Interviewer: What is the target here?

Designer: It is the 40S ribosomal protein S16 from Spirotrichea, a group of ciliates. It belongs to the small ribosomal subunit, and the chain shown may be only one domain of it. The binder is a nanobody, a single antibody domain with three variable loops, CDR1 to CDR3, on a framework.

Interviewer: Here are the two chains we start from, each numbered straight through from its first residue.
Target sequence: MESQKMVQCFGRKKNAVAVATCVKGKGIIRVNGRPLELVEPANLRIKLYEPILLVGGKQFKRVTMRIRVRGGGASNQIFAIRQAMAKALLAYYQKYEDEQSKRELKDLFLQYDRNLLVSDYRRCEPKKFGGKGARARYQKSYR
Starting binder: QVQLQESGGGLVQPGGSLRLSCAASGTIIREHNMGWYRQAPGKERELVASILKTGLLLYAESVEGRFTISRDNVKNTLYLQMNSLKPEDTAMYYCRDFDKRSWGQGTQVTVSS

Folding the sequences together gives this model.
């Protein structure tokens, strides 16, 4: 009878979608079956570690995350994964830990990079929003 | 209390090199994730290099191949060797102990012709 603590969250950047499944664990994070250290491209790997470094690592050591990412280009996938990771940690703390710790983590993420938690998804916008999404790839190198 | 003190900044010509140092006290940097941030005027602070307690080295795309992060555990000092400096590297550089969530006061690096 193993742990039953689990949450699932989504991250998005344009056409890239990442789904993070977060369970109680000892800090293992995998993306499409690969350890975080081996996620490509290597030059954007530091972006994946930013949420972990920002919170000090201890909060991530209480969980195991399995992330599946699809769609979009490699850069957009990295940003989708970042968002999924941050959201999943917050959801885990909200559901299974205390609200004060969750608020502290949320404040850290928002102060550092608002896009960790804010989706590029435009649910309140018309589907025909300008029709110019194709060029955003070249100009959106979000950090 | 934790204190991080950066040094080694200065004015340098494009293509030059500098080595930044961050002397730490009240903490043991070997046991912590450490990093260097920089902040250019009018821009957000950005992480440029990190060394994890596991030994993993991480670099921002803009500095990969030119900067090297390292530490001396005997001196409890973090380093950033910066080679092939460019004008866009001009910034205040900050040392960070991620586990203690501590910042140094910063050291200015200016790259200009």
């Amino acid at each position: 009878m193993e742990s039953q603590k689990m949450v699932q969250c989504f991250g998005r950047k344009k056409n890239a979608v990442a789904v993070a499944t977060c369970v109680k664990g000892k800090g293992i994070i995998r993306v499409n079956g690969r350890p975080l250290e081996l996620v490509e491209p290597a030059n954007l790997r530091i972006k994946l570690y930013e949420p972990i470094l920002l919170v000090g690592g201890k909060q991530f050591k209480r969980v195991t995350m399995r992330i599946r990412v699809r769609g979009g280009g490699a850069s957009n996938q990295i940003f989708a994964i970042r968002q999924a990771m941050a959201k999943a940690l917050l959801a885990y703390y909200q559901k299974y830990e205390d609200e004060q710790s969750k608020r502290e983590l949320k404040d850290l993420f928002l102060q550092y990079d608002r896009n960790l938690l804010v989706s590029d998804y435009r649910r309140c916008e018309p589907k025909k929003f300008g029709g110019k999404g194709a060029r955003a790839r070249y100009q959106k190198s979000y950090r | 209390q934790v204190q991080l003190q950066e040094s080694g900044g200065g004015l340098v010509q494009p293509g030059g090199s500098l080595r930044l140092s961050c002397a730490a006290s009240g903490t043991i940097i070997r046991e912590h994730n450490m990093g260097w941030y920089r902040q250019a005027p009018g821009k957000e602070r950005e992480l440029v290099a990190s060394i994890l307690k596991t030994g993993l080295l991480l670099y921002a795309e803009s500095v990969e191949g030119r900067f090297t992060i390292s530490r001396d555990n005997v001196k409890n000092t973090l380093y950033l060797q910066m080679n092939s400096l460019k004008p866009e590297d001009t910034a205040m550089y900050y040392c960070r102990d991620f586990d203690k969530r501590s910042w140094g006061q910063g050291t200015q690096v200016t790259v200009s012709s």
What does the site look like?

Designer: It is mostly helical. On the target, I46, Y49, L53, L54, V55, L108 and Y112 give it a greasy character, while E37, N43, R45, E50 and Q59 add polar or charged spots. The starting binder sets N33 from CDR1, L52, L56 and L58 from CDR2, and F98 from CDR3 against the I46, Y49 and L53 region. Framework residues Y37, L47 and E61 reach Y112, I46 and N43, and R101 in CDR3 hydrogen-bonds to the backbone of V55. All structures and outcomes we discuss are computer estimates based on predicted interfaces; nobody has measured any of this binding.

Interviewer: Trial 1 is T54S, in CDR2. Will it let the binder engage the target more strongly?

Designer: T54 has no steady contact with the target. The prediction is yes, more strongly, by a plain margin, so T54S joins the baseline. S54 has no steady contact either. The edit only trims a small polar side chain, and the contacts don't explain the gain.

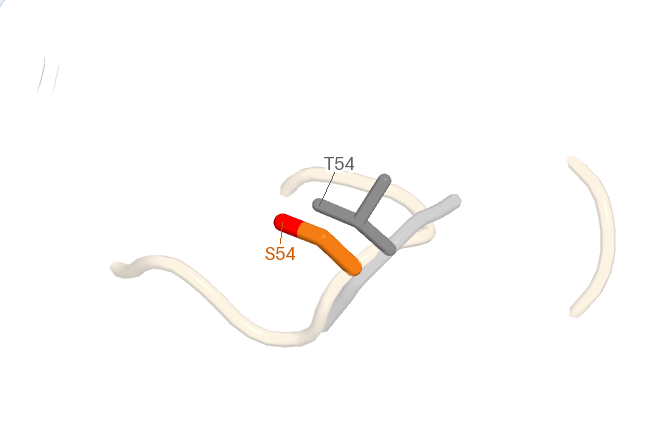
The T54S edit, with the old side chain in gray and the new one in orange; no target residue is close enough to be drawn. Dashes in these pictures mark polar contacts in a single prediction; the text counts only contacts that most of the models share.

Interviewer: Trial 2 is L56I+R101K. Is the predicted effect of the pair on affinity positive, negative or null?

Designer: In the baseline, L56 packs against the target's E37 and Y49, and R101 in CDR3 hydrogen-bonds to the backbone of V55. The predicted effect is negative, and large, so the baseline stands. The model finds no reliable placement for the pair, so there are no new contacts to read. Lysine keeps arginine's charge but has fewer hydrogen-bonding groups, which may matter at 101. The trial can't say which edit does the harm.

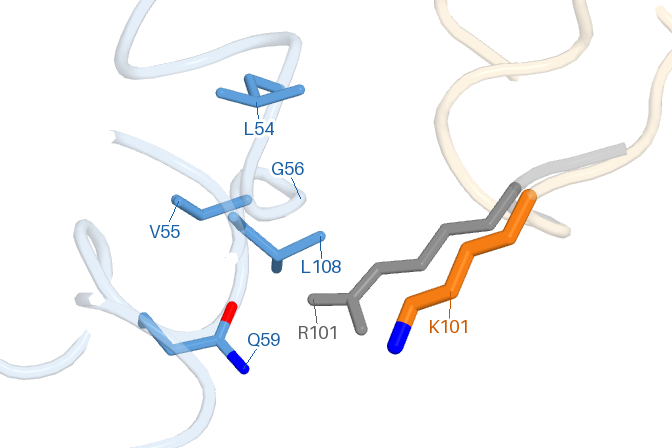
The R101K edit laid onto the earlier design's pose, with target residues L54, V55, G56, Q59 and L108.

Interviewer: Trial 3 is L52R, in CDR2. Does this variant enhance predicted binding?

Designer: L52 packs on the target's Y49. No, the edit is predicted to reduce binding, by a wide margin, and it is dropped. Again the model settles on no dependable pose. A likely reason is that a long, charged side chain replaces a greasy one beside Y49 and L53.

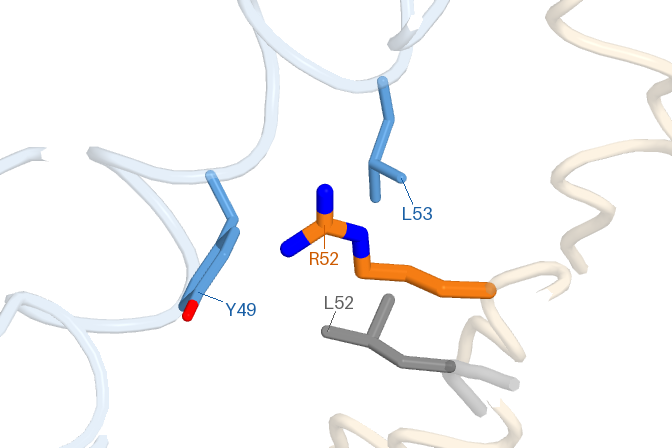
The L52R edit, with target residues Y49 and L53.

Interviewer: Trial 4 is N33D, in CDR1. Does it raise predicted binding?

Designer: N33 packs on the target's L53. The edit doesn't raise it; it is predicted to lower it, plainly though not drastically, so N33 stays. D33 still packs on L53, so the contact itself survives. The change is close to a pure swap of neutral for negative, and I infer that a charge is poorly suited to lying against a leucine.

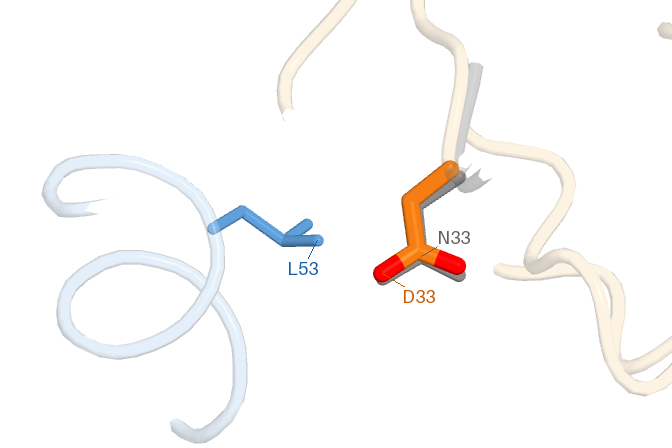
The N33D edit, with target residue L53.

Interviewer: Trial 5 combines edits at two positions we have just seen, N33D+L52R. Is predicted binding impaired?

Designer: N33 starts on L53 and L52 on Y49, as before. Yes, impaired, and heavily, according to the prediction; the baseline is unchanged. This time there is a pose to read. D33 remains on L53, and R52 packs on both Y49 and L53, but the binder's Y37 loses its packing on Y112. Even with arginine touching more of the target, the pair fares badly in the model, perhaps because two charges now sit against a greasy patch.

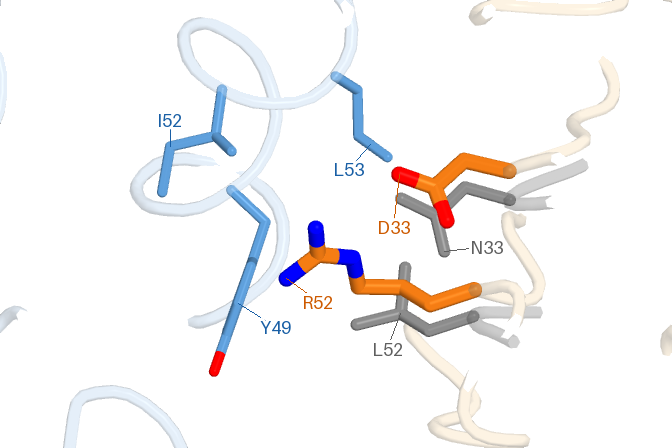
The N33D and L52R edits, with target residues Y49, I52 and L53.

Interviewer: Trial 6 is L56E+F98V. Will this pair engage the target more strongly, by prediction?

Designer: L56 in CDR2 packs on E37 and Y49, and F98 in CDR3 packs on L53. No, less strongly, with a large predicted loss, so neither edit is kept. No trustworthy pose emerges. Glutamate at 56 would put a negative charge near the target's own E37, which could repel it, while valine at 98 is simply smaller than phenylalanine. The two effects can't be separated here.

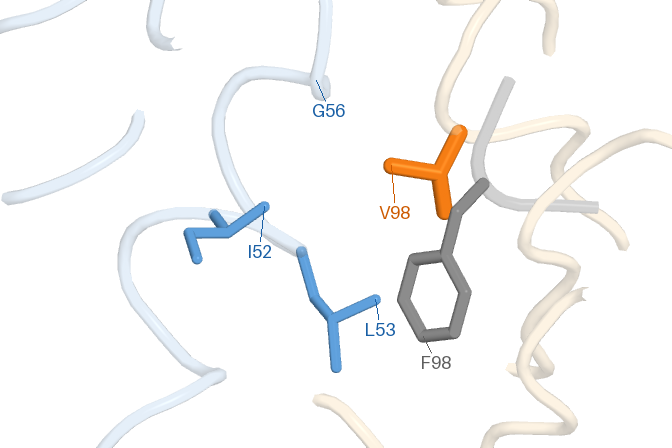
The F98V edit, with target residues I52, L53 and G56.

Interviewer: Trial 7 is H32D+F98S. Is its predicted effect on affinity positive, negative or null?

Designer: H32, in CDR1, has no steady contact, and F98 packs on L53. The predicted effect is positive, and large. Both edits enter the baseline, alongside S54. D32 still touches nothing steadily. S98 keeps packing on L53 and adds a side-chain hydrogen bond to that residue's backbone. Nearby, R96 gains hydrogen bonds to the backbones of L53 and L54, and the backbone of L47 gains one to Y112, while E64 lets go of N43. My inference is that a small polar residue at 98 suits exposed backbone better than a bulky aromatic one, though this trial alone can't divide the credit.

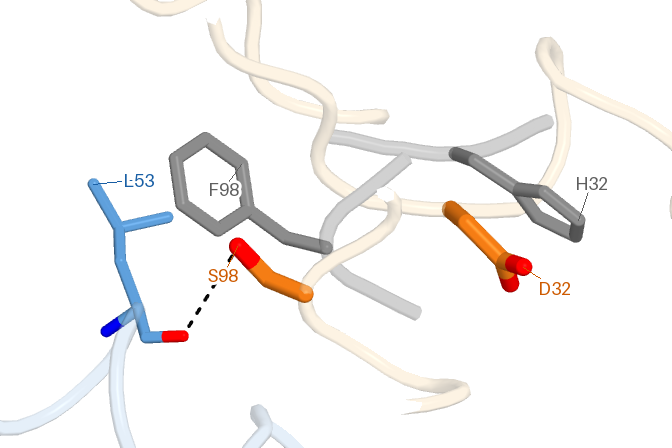
The H32D and F98S edits, with target residue L53.

Interviewer: Trial 8 goes back to position 52 with L52V. Does it enhance predicted binding?

Designer: L52 packs on Y49. No, binding is predicted to be essentially unaltered, so the baseline keeps its leucine. V52 packs on Y49 too. Valine is smaller but still greasy, which is probably why it passes where arginine doesn't.

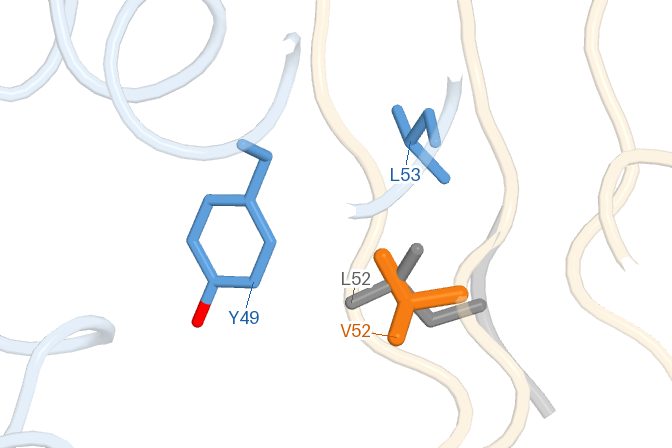
The L52V edit, with target residues Y49 and L53.

Interviewer: Trial 9 is S50L, at the start of CDR2. Does it raise predicted binding?

Designer: S50 only grazes L53. It doesn't; it is predicted to lower binding severely, and S50 remains. Yet L50 packs on I46, Y49 and L53, and R101 gains packing on V55. The cost that shows is L56 losing Y49. Leucine is much larger than serine, so it may be crowding its neighbors: more contact is not automatically better.

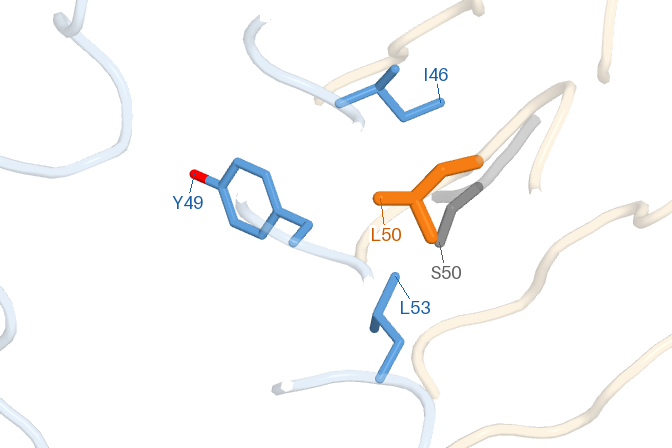
The S50L edit, with target residues I46, Y49 and L53.

Interviewer: Trial 10 is Y59Q, at the end of CDR2. Is predicted binding impaired?

Designer: Y59 makes only marginal contact with N43 and I46. No, it's preserved, by prediction; with no clear gain, the edit isn't adopted. Q59 in the binder has the same faint contacts, and E61 picks up packing on the target's L44. A side chain at the margin probably has little to lose.

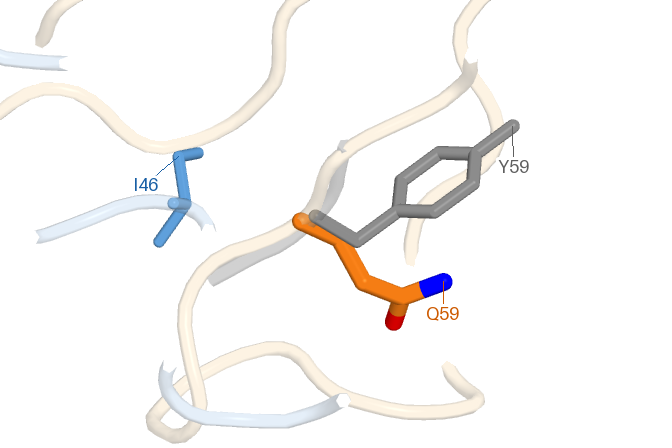
The Y59Q edit, with target residue I46.

Interviewer: Trial 11 is S50A+R101Y. Will it let the binder engage more strongly?

Designer: S50 just brushes L53. R101 hydrogen-bonds to the backbone of V55 and packs on L108. The prediction is no, about as strongly, so the baseline stays put. A50 is still only lightly in touch, now with I46 and L53. Y101 keeps the V55 backbone bond and the L108 packing, and adds packing on V55 and a hydrogen bond to the target's Q59. Tyrosine can both pack and hydrogen-bond, which plausibly lets it stand in for arginine.

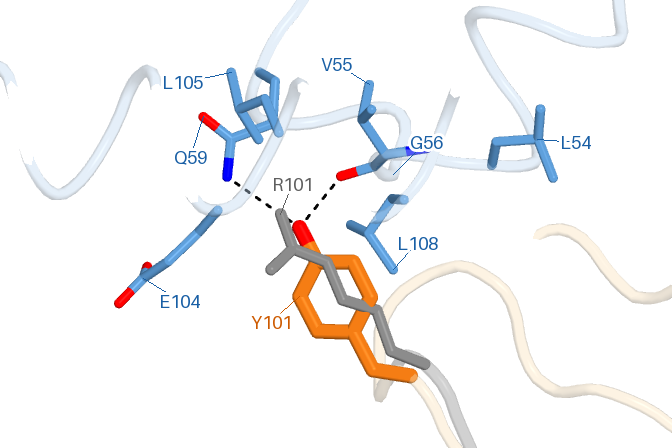
The R101Y edit, with target residues L54, V55, G56, Q59, E104, L105 and L108.

Interviewer: Trial 12 is I28T, in CDR1. Positive, negative or null?

Designer: I28 has no steady contact with the target. Null, according to the prediction, and the edit is not carried forward. T28 touches nothing steadily either, so a greasy-to-polar change there has no visible route to the interface.

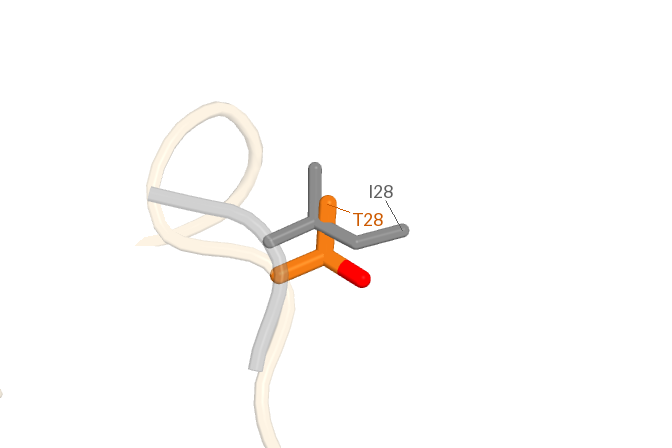
The I28T edit; no target residue is close enough to be drawn.

Interviewer: Trial 13 is D32H+S98D, so histidine returns at 32 and 98 gets something new. Does the variant enhance predicted binding?

Designer: D32 has no steady contact; S98 packs on L53 and hydrogen-bonds to its backbone. No, it is predicted to reduce binding greatly, and the baseline holds. D98 still packs on L53 but loses that hydrogen bond. D99 loses its bond to the backbone of G57, L56 comes off Y49, and L52 shifts from Y49 to L53. New contacts from L47 to E50 and from R101 to V55 don't make up for it in the prediction. The negative charge at 98 is a plausible culprit, but H32 came with it.

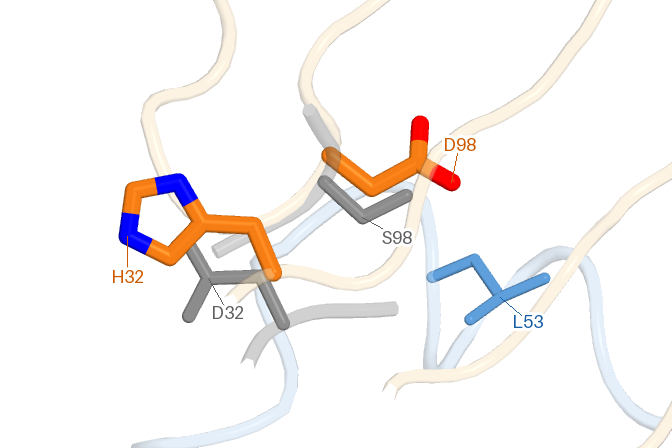
The D32H and S98D edits, with target residue L53.

Interviewer: Trial 14 is L58R, in CDR2. Does it raise predicted binding?

Designer: L58 packs on the target's R45, I46 and Y49. It doesn't; it is predicted to lower it by a lot, so L58 stays. The model offers no pose worth reading. Arginine would bring a positive charge up to the target's own R45 and give up a greasy side chain beside I46, and either could hurt.

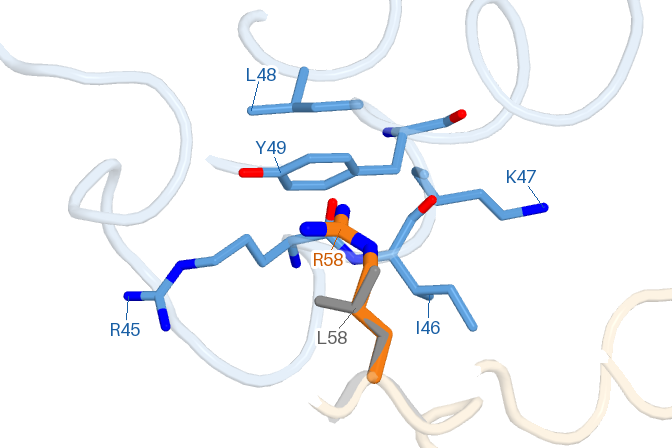
The L58R edit laid onto the earlier design's pose, with target residues R45, I46, K47, L48 and Y49.

Interviewer: Trial 15 is K53S+S98F, which puts phenylalanine back at 98 while D32 stays. Is predicted binding impaired?

Designer: K53, in CDR2, has no steady contact, and S98 has its packing and hydrogen bond at L53. Yes, impaired, and strongly, by prediction; both edits are dropped. S53 touches nothing steadily. F98 packs on L53 and L54, but R96 loses its bond to the L53 backbone, L47 loses its bond to Y112, and Y37 moves from Y112 to E50. Bulk at 98 may be disturbing the neighboring contacts, though K53S isn't ruled out as a contributor.

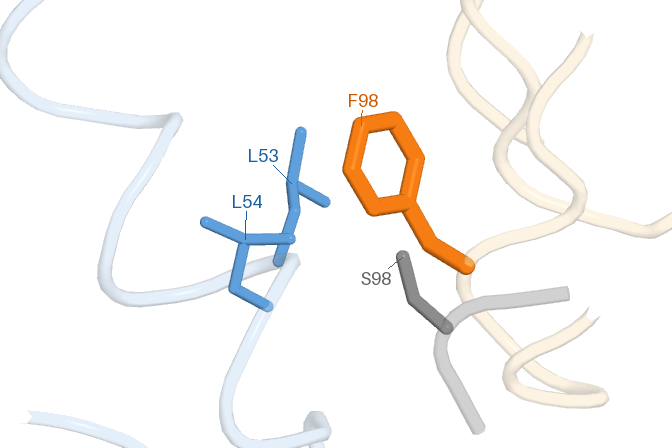
The S98F edit, with target residues L53 and L54.

Interviewer: Trial 16 is S50P+L58I. Will this pair engage the target more strongly?

Designer: S50 barely meets L53, and L58 packs on R45, I46 and Y49. No, less strongly, by a plain predicted margin, so the baseline is retained. P50 packs on I46 and L53, and I58 keeps I46 and Y49 but not R45. The backbones of the binder's own R45 and of L47 gain hydrogen bonds to Y112 and E50, and L52 gains packing on L53. With contacts mostly added, they don't explain the drop; proline's rigidity is one possibility.

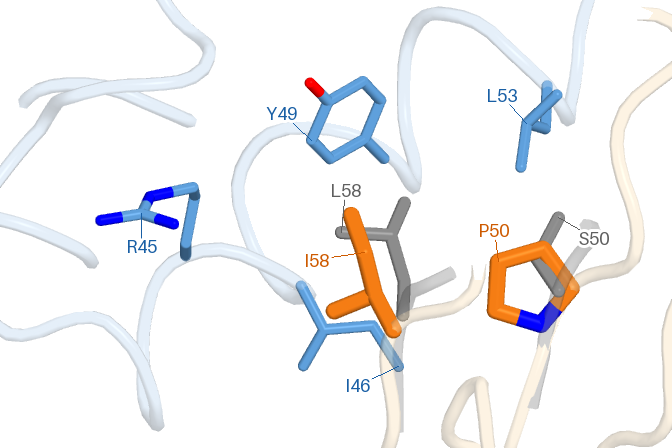
The S50P and L58I edits, with target residues R45, I46, Y49 and L53.

Interviewer: Which design is the overall best?

Designer: The one from trial 7, carrying H32D, T54S and F98S, with a large predicted improvement over the start and a confidently modelled interface.
Final binder: QVQLQESGGGLVQPGGSLRLSCAASGTIIREDNMGWYRQAPGKERELVASILKSGLLLYAESVEGRFTISRDNVKNTLYLQMNSLKPEDTAMYYCRDSDKRSWGQGTQVTVSS

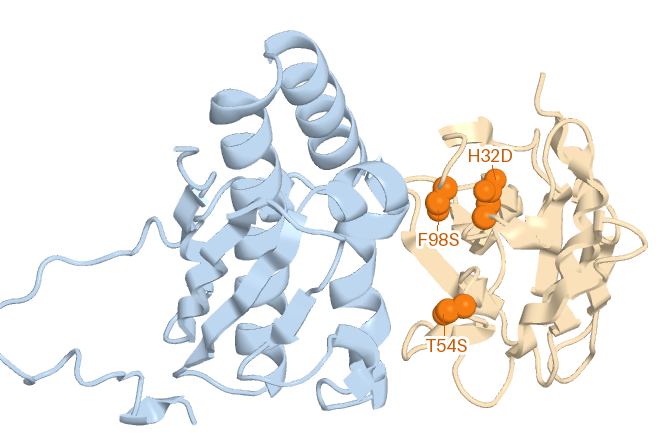
The whole final complex, with the target in pale blue, the binder in pale orange, and the side chains that differ from the start as orange spheres.

Interviewer: So what does this target want from a binder?

Designer: The predictions favor a greasy CDR2 over I46 and Y49. At 52, leucine and valine do equally well and arginine does badly. At 58, leucine is favored over arginine; isoleucine is seen only beside S50P, so it stays open. L56 packs on Y49, but its replacements are tested only in pairs. Position 50 seems to want a small residue: leucine alone is costly, while alanine is tolerated alongside R101Y.

In CDR1, a neutral asparagine at 33 is preferred to aspartate against L53. In CDR3, the pattern favors small, polar, uncharged serine at 98, where it reaches the L53 backbone, over phenylalanine or aspartate, though every trial there includes a second edit. At 101, the predictions favor a side chain that can both hydrogen-bond to the V55 backbone and pack on L108, as arginine and tyrosine do. R96 and D99 also reach target backbone, and Y37, L47 and E61 support from the framework; none of these five is edited, so keeping them is the cautious choice.

What to avoid is charge against the greasy patch and extra bulk at 50 or 98. Positions 28 and 59 look permissive. The benefit of S54 has no explanation in the contacts, and the share owed to D32 is unresolved.